The target is the Microcin J25-processing protein McjB C-terminal domain-containing protein from Pseudonocardiaceae.

Target sequence: MRRRLAWEVLRALPPMVRIELSLRRADLRETCRRLGVRCDLTSAVPPADEPPVLPRWSRAPIRASYFVVSRWPAGDTCLRQCLLIGHRLRALEPVLRIGVRREADGRFSAHSWLEIDGKALDPTAGRYAVLGSAG

Starting minibinder sequence: QYNILAALERAQSENDADEALDLINEFEKEAEPYMSKKEKKAAKKLKKKIKKAFKNGEDASEELMSIMVIYLKAMMMNQ

Computed backbone of the complex, before any changes:
């Protein structure tokens, strides 16, 4: 791991602890508010088919965030990834979205992702129906 | 293509309250093991408001959104 990446891992730990505590004690909207992450649950507009163009400074914080969440004892989940990355990248005004799909066995699954300028950081976002409804 | 919230609202407008509540209960079943006590209490209150709105033919969009956010957050804590 490069020295800059190691530093960004260390910087990601305090926010990840705050995220875990907030996820256990507060609802999702309040958690987003505390982190400076926009939570858009009303838009019916799906993410664009193309990835966002990200500034170079965001590369190490993003990779560090995935690393921290992958080792996180409470679980490597899309929601934790979104909240940590969204907080670290809050200057880019990321938007948390939630999507749903019905699996082959008839059960529902949920997924969250971040959008910057309507473009999802997560390439699998298009497999889910966005939560929002018209109006 | 499939918008779950729009499907719930369509069922309400067509007076299919029982089908909409069955769908809500399906999500509750998946979410309940991961919900906090505070979230369970909030969801219970929202469900009562939704049932009342369905009975009265009133708009429940905000309550439906709020309860679905509770359920989906809980489901995503496990993923």
């Amino acid at each position: 791991m490069r020295r800059r990446l190691a530093w960004e891992v260390l910087r990601a730990l305090p926010p990840m602890v705050r995220i875990e505590l907030s996820l256990r004690r507060a609802d999702l909207r309040e958690t987003c508010r505390r982190l400076g992450v926009r939570c858009d649950l009303t838009s019916a507009v799906p993410p664009a088919d193309e990835p966002p163009v990200l500034p170079r400074w965001s590369r190490a914080p993003i990779r560090a965030s995935y690393f921290v969440v992958s080792r996180w004892p409470a679980g490597d989940t899309c929601l934790r990834q979104c909240l940590l990355i969204g907080h670290r990248l809050r200057a880019l005004e990321p938007v948390l979205r939630i999507g749903v799909r019905r699996e082959a066995d008839g059960r529902f699954s949920a997924h969250s992702w971040l959008e910057i300028d309507g473009k999802a950081l997560d390439p699998t976002a298009g497999r889910y129906a966005v939560l929002g409804s018209a109006g | 293509q499939y918008n779950i919230l729009a499907a719930l609202e369509r069922a309400q407008s067509e007076n299919d309250a029982d089908e909409a509540l069955d769908l809500i209960n399906e999500f509750e079943k998946e979410a309940e093991p991961y919900m906090s006590k505070k979230e369970k209490k909030a969801a219970k209150k929202l469900k009562k408001k939704i049932k009342k709105a369905f009975k009265n033919g009133e708009d429940a969009s905000e309550e439906l959104m709020s309860i679905m956010v509770i359920y989906l957050k809980a489901m995503m804590m496990n993923q």

All structures and binding changes here are computed, not measured, and reflect how a structure prediction model scores each variant's interface.

## Round 1: M76->H

Can histidine stand in for methionine in the binder's fourth helix? M76->H replaces a side chain nestled among the target's C78, L79, I98, A110, H111 and S112.

The mutation is predicted to destabilize the complex severely, so the starting design remains the reference, the best design so far. The binder can no longer be placed reliably on the target. A rigid, polar ring probably suits this largely hydrophobic pocket less well than flexible methionine.

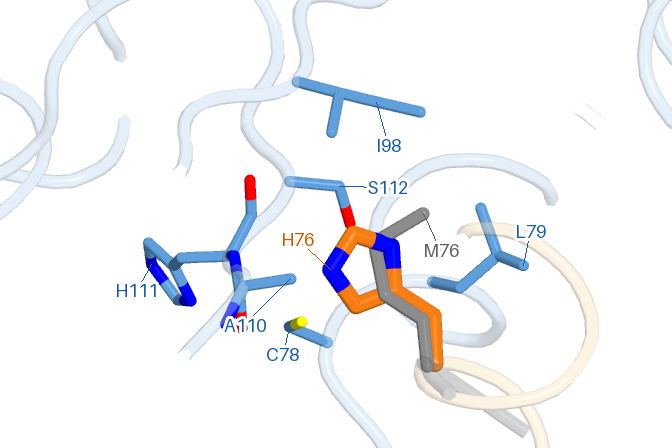
M76->H, with the old side chain in gray, the new one in orange, and target residues C78, L79, I98, A110, H111 and S112 in blue. Only one of the repeated predictions is pictured each time, with dashes for its possible hydrogen bonds; the discussion ignores those that don't recur across predictions.

## Round 2: N3->S + E26->K

What happens when N3->S + E26->K shortens a loop residue and reverses a charge in helix 2? The binder's N3 hydrogen-bonds to the backbone of target G132, while E26 forms a salt bridge with target R102 and rests against F108.

The score is essentially unchanged, and the reference stays. S3 only grazes target A129 and V130. K26 still meets F108 but puts a positive charge near R102, and the salt bridge from binder E30 to target R107 also disappears. Neither ion pair seems essential, perhaps because water competes well for such charges.

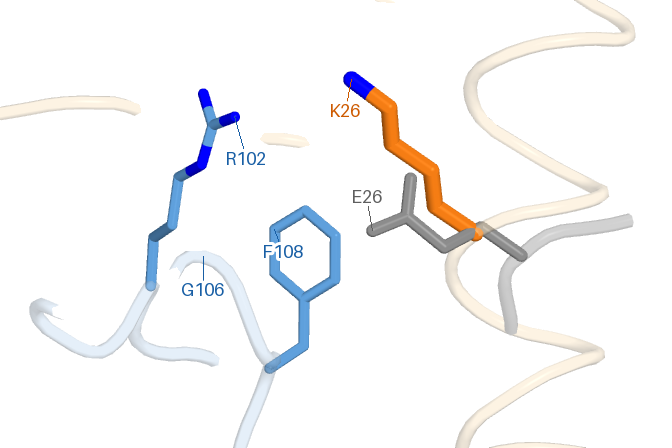
E26->K beside target residues R102, G106 and F108.

## Round 3: N3->D + M75->Q

How does the interface respond to the added polarity of N3->D + M75->Q? N3 bonds to the target's G132 backbone, and M75, in helix 4, lies against target F108 and S109.

Predicted stability holds about level, and neither mutation is kept. D3 merely brushes target A129, while Q75 hydrogen-bonds to the F108 backbone. That bond may offset the lost packing, though the two mutations' effects cannot be separated.

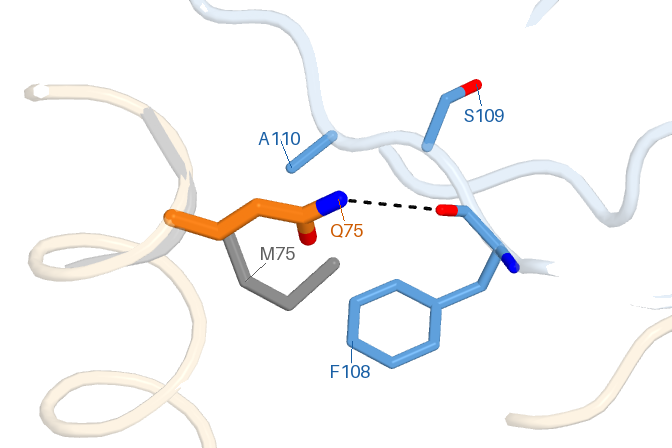
M75->Q with target residues F108, S109 and A110.

## Round 4: N3->H + M76->H

What do two histidines do together? N3->H + M76->H changes both the loop residue bonded to target G132 and the methionine in the pocket around target L79 and I98.

This variant is far inferior by the score and is dropped. With no trustworthy binding arrangement, there are no new contacts to read. M76->H did much the same alone, so the result says little about histidine at position 3.

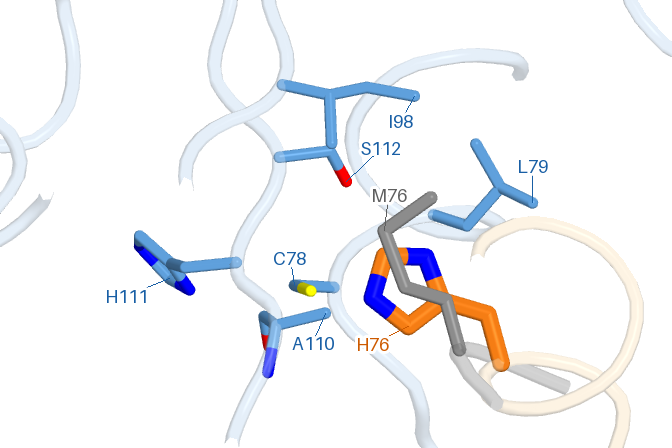
M76->H among target residues C78, L79, I98, A110, H111 and S112.

## Round 5: Q79->N

Does side-chain length matter at the binder's C-terminus? Q79->N removes one methylene from a residue that hydrogen-bonds to the backbone of target A110.

The variant is neither superior nor inferior by the score, leaving the reference in place. N79 loses the bond and makes only glancing contact with target T77, C78 and A110. A hydrogen bond from a potentially mobile chain end may be worth little.

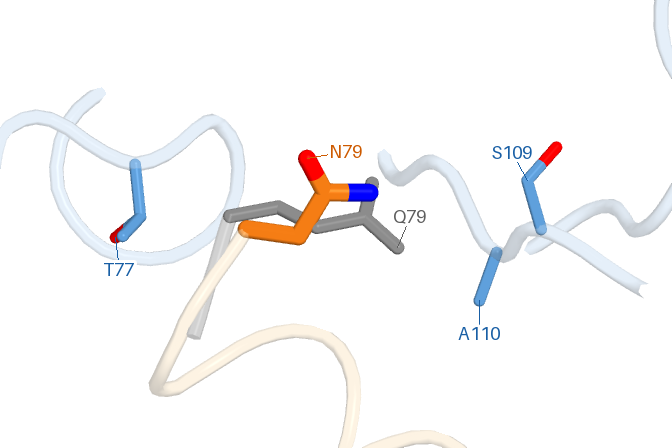
Q79->N near target residues T77, S109 and A110.

## Round 6: A6->H + F27->K

What follows when A6->H + F27->K puts polar side chains into helices 1 and 2? A6 hardly reaches target S133, whereas F27 presses against target V100 and F108.

A large destabilization is predicted, and the pair is discarded. Neither new residue keeps a consistent contact with the target, and binder residues N3, I4 and L5 lose contacts too. Placing a charge against a hydrophobic patch is the likelier cause, although H6 may contribute.

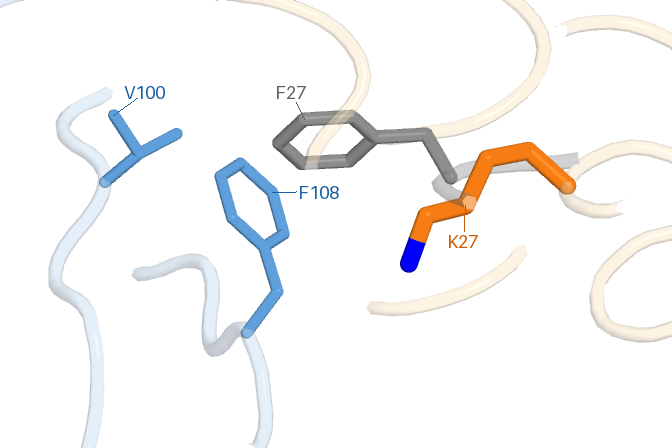
F27->K with target residues V100 and F108.

## Round 7: K38->W + M76->I

How do the hydrophobic replacements K38->W + M76->I fare? K38, in helix 3, just skims target R25, while M76 occupies its pocket.

The pair is inferior by the score and is not kept. W38 settles against target A26 and D27. I76 retains target L79, I98, A110 and H111 but loses C78 and S112. The pocket may need methionine's reach and unbranched shape as well as its hydrophobicity, though the tryptophan could share the blame.

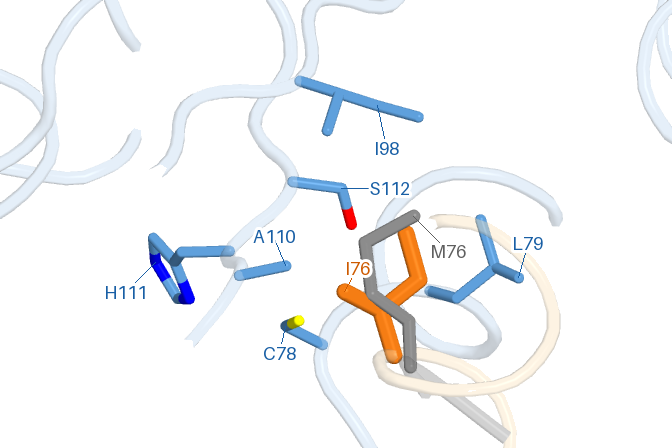
M76->I among target residues C78, L79, I98, A110, H111 and S112.

## Round 8: Y2->Q + M68->Y

What if one tyrosine is removed and another added? Y2->Q + M68->Y takes away a loop ring that leans on target F108 and adds one in helix 4, where M68 has no lasting target contact.

The complex is predicted to be strongly destabilized, so the reference stands. Y68 meets target L131, but Q2 leaves F108 and only brushes A129. Binder L23 also loses its hold on F108. Uncovering that target ring is a plausible cost, but the bulk of Y68 cannot be ruled out.

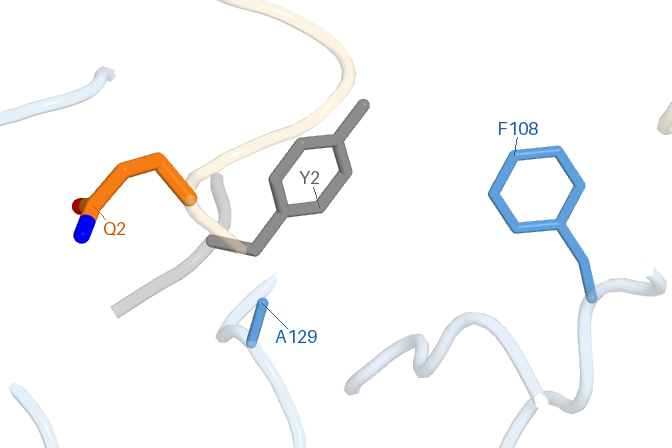
Y2->Q with target residues F108 and A129.

## Round 9: A74->R

Does a position with no regular target contact matter? A74->R swaps a small side chain in helix 4 for a long, positively charged one.

The mutation is predicted to stabilize the complex, and this design becomes the reference. R74 only grazes target L23 and R24, while binder L5 and M65 lose some packing. The gain belongs to this single mutation, but the contacts do not explain it.

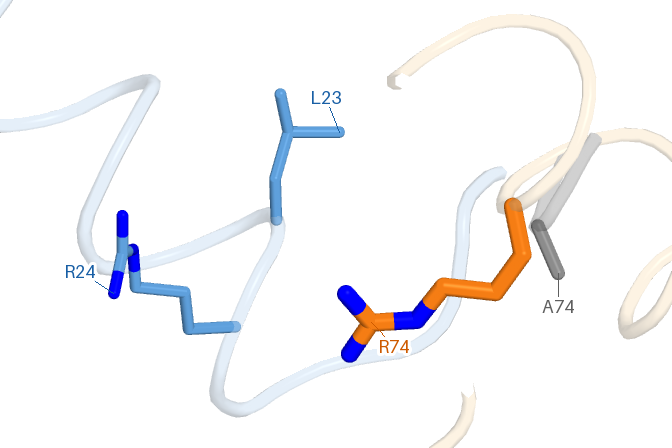
A74->R near target residues L23 and R24.

## Round 10: Y2->F + E30->Q

What comes of removing a hydroxyl and a charge with Y2->F + E30->Q? Y2 rests on target F108, and E30, in helix 2, lies along target R107 and forms a salt bridge with it.

The result is superior by the score, and both mutations join R74 in the reference. F2 contacts target R102 as well as F108. Q30 stays against R107, adds packing with F108 and hydrogen-bonds to its backbone. Both may improve the fit around F108, with glutamine's amide offering a hydrogen-bond donor that glutamate lacks.

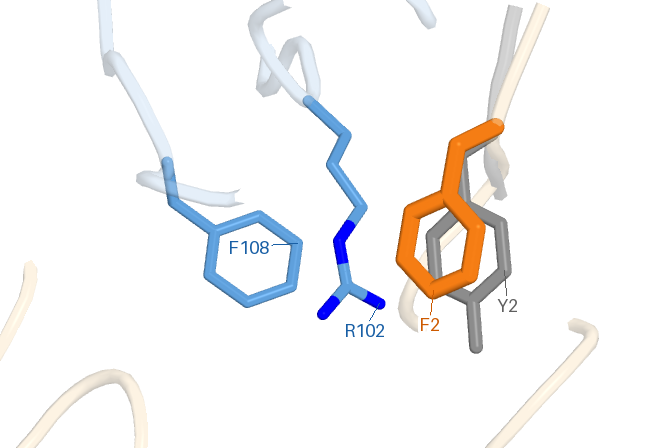
Y2->F beside target residues R102 and F108.

## Round 11: E26->Q + F27->V

How does helix 2 respond to losing a charge and a ring through E26->Q + F27->V? E26 pairs with target R102 and touches F108, while F27 covers target V100 and F108.

Together they are predicted to stabilize the complex, and both are carried forward. Q26 hydrogen-bonds to R102, and V27 keeps only the F108 contact. Elsewhere, binder I4 regains F108 and binder L72 meets target A110. Unlike the lysine of round 6, valine keeps position 27 hydrophobic, and its smaller size may let neighbors settle, though Q26 could equally be responsible.

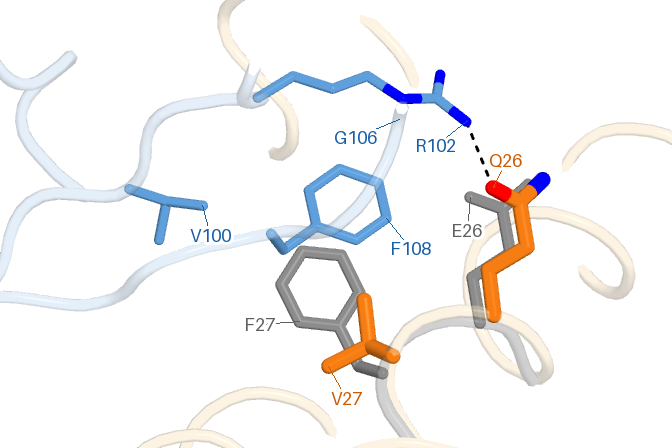
E26->Q + F27->V with target residues V100, R102, G106 and F108.

## Round 12: N3->H + L5->M

What does N3->H + L5->M do near the binder's N-terminus? In the current reference, N3 sits against target A129, and L5, in helix 1, against target L131 and G132.

By the score this design is superior, and it takes over as the reference. H3 contacts target A129 and S133 and hydrogen-bonds to the backbone of V130 and G132. M5 keeps L131, and binder E9 recovers a hydrogen bond to S133. Histidine can both donate and accept hydrogen bonds, which may suit this target loop, though its share of the gain is not isolated.

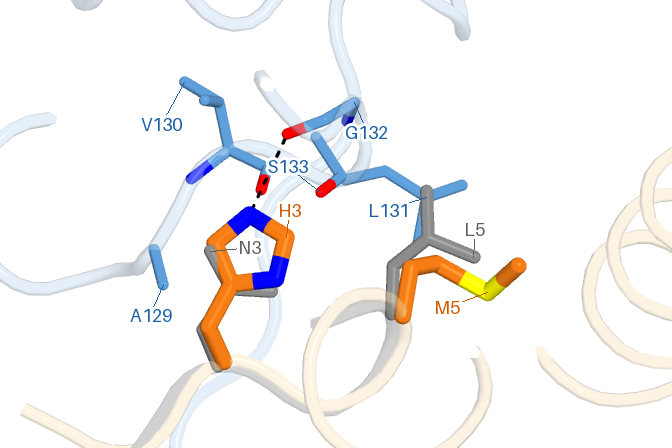
N3->H + L5->M along target residues A129, V130, L131, G132 and S133.

## Round 13: R74->V

Does position 74 need its arginine? R74->V puts a short, branched side chain in place of one that lightly touches target L23 and R24.

Predicted stability barely moves, and the reference keeps R74. V74 makes no persistent target contact, while neighboring K73 gains packing against target L23. The benefit in round 9 therefore seems unlikely to depend on a specific arginine interaction.

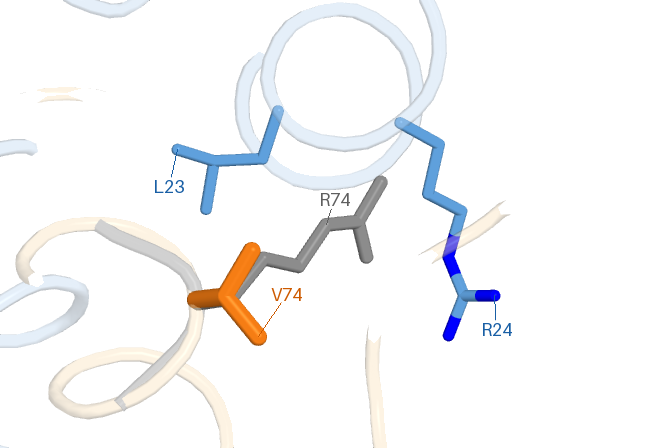
R74->V near target residues L23 and R24.

## Round 14: Q1->N

How sensitive is the binder's first residue to shortening? Q1->N trims a side chain that lies against target A129.

The two designs score about alike, so Q1 stays. N1 has no steady partner on the target, which suggests that this terminal contact contributes little.

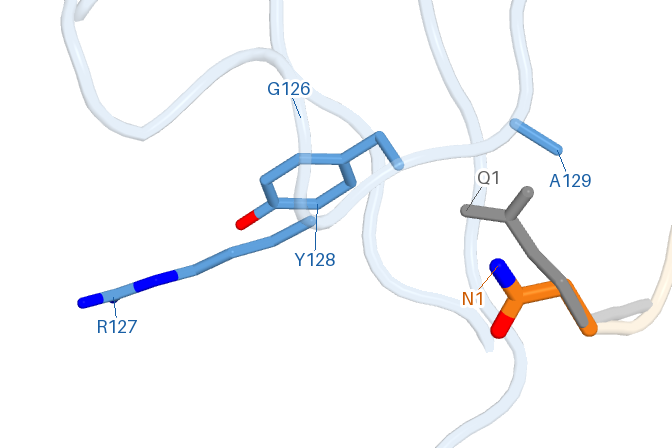
Q1->N with target residues G126, R127, Y128 and A129.

## Round 15: L72->F + M76->N

What happens when L72->F + M76->N brings a ring and a small amide into helix 4? L72 contacts target V100, A110 and L131, while M76 reaches target L79, I98, A110, H111 and S112.

The pair is predicted to destabilize the complex greatly and is set aside. F72 keeps leucine's partners. N76 hydrogen-bonds to the H111 and S112 backbone and to the S112 side chain, but loses L79 and I98. The new bonds probably cannot repay the lost hydrophobic burial, although crowding by F72 is also possible.

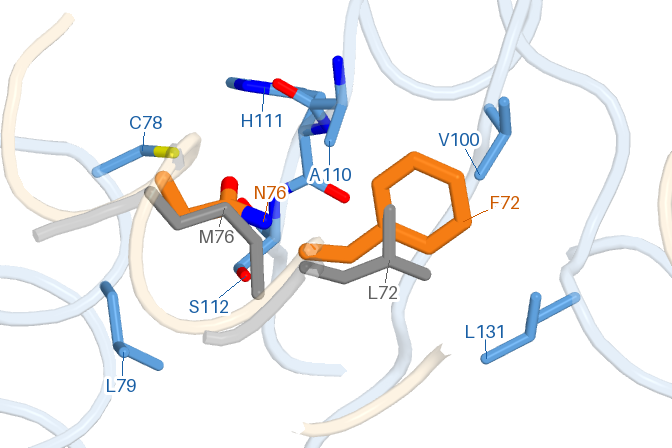
L72->F + M76->N among target residues C78, L79, V100, A110, H111, S112 and L131.

## Round 16: K73->F + M76->N

How does the same asparagine behave with a different partner, in K73->F + M76->N? K73 hydrogen-bonds to the backbone of target L23 and A26 and rests on L28, while M76 fills the pocket by target L79 and I98.

The score marks this variant as far inferior, and the reference is unchanged. F73 contacts target L23, D27, L28 and L79 but cannot make lysine's side-chain hydrogen bonds. N76 bonds to target S112 and again misses L79 and I98, while binder H3 loses its bonds to the target backbone. The shared M76->N is the natural suspect in this round and the previous one, though it is never tested alone.

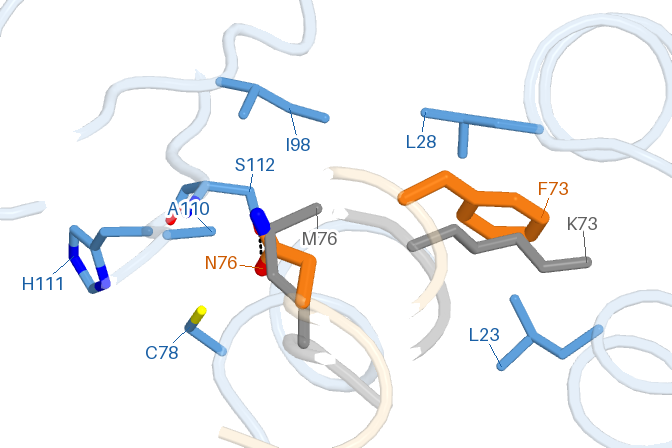
K73->F + M76->N with target residues L23, L28, C78, I98, A110, H111 and S112.

## What the predictions favor

The best design is the reference from round 12, far superior to the start by the score. It carries Y2->F + N3->H + L5->M + E26->Q + F27->V + E30->Q + A74->R.

Final sequence: QFHIMAALERAQSENDADEALDLINQVEKQAEPYMSKKEKKAAKKLKKKIKKAFKNGEDASEELMSIMVIYLKRMMMNQ

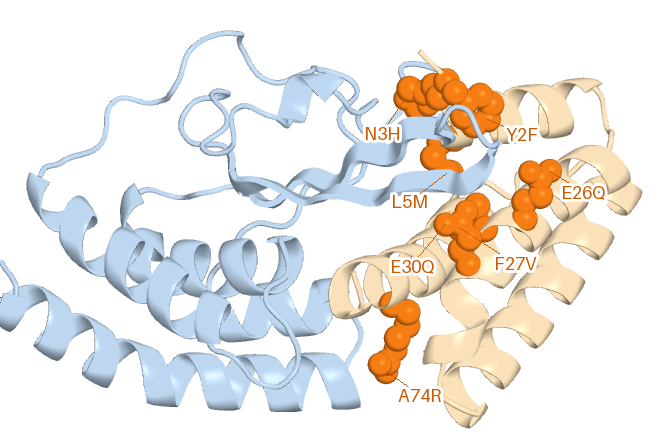
The whole final complex, with the target in pale blue, the binder in pale orange and the side chains that differ from the start as orange spheres.

The predictions most clearly favor a long, flexible, hydrophobic side chain at binder position 76, reaching target L79 and I98. Every variant that replaces this methionine scores lower, though only histidine is tested alone. Nearby, the best design retains L72 on a hydrophobic surface and K73 bonded to the target backbone.

Around target F108, the favored combination is an aromatic ring at binder position 2, hydrophobic residues at 4 and 27, and neutral amides at 26 and 30 in place of salt bridges. Along the target loop from A129 to S133, it is histidine at 3 for backbone hydrogen bonds and methionine at 5 against L131. The gains in both regions come from paired mutations, so individual credit is uncertain.

The chain ends tolerate shorter amides, and position 75 accepts glutamine. Position 74 favors arginine over alanine for unclear reasons, with valine doing about as well as arginine. The changes to avoid, by these predictions, are polar or shorter branched residues at 76, lysine at 27 and loss of the ring at 2.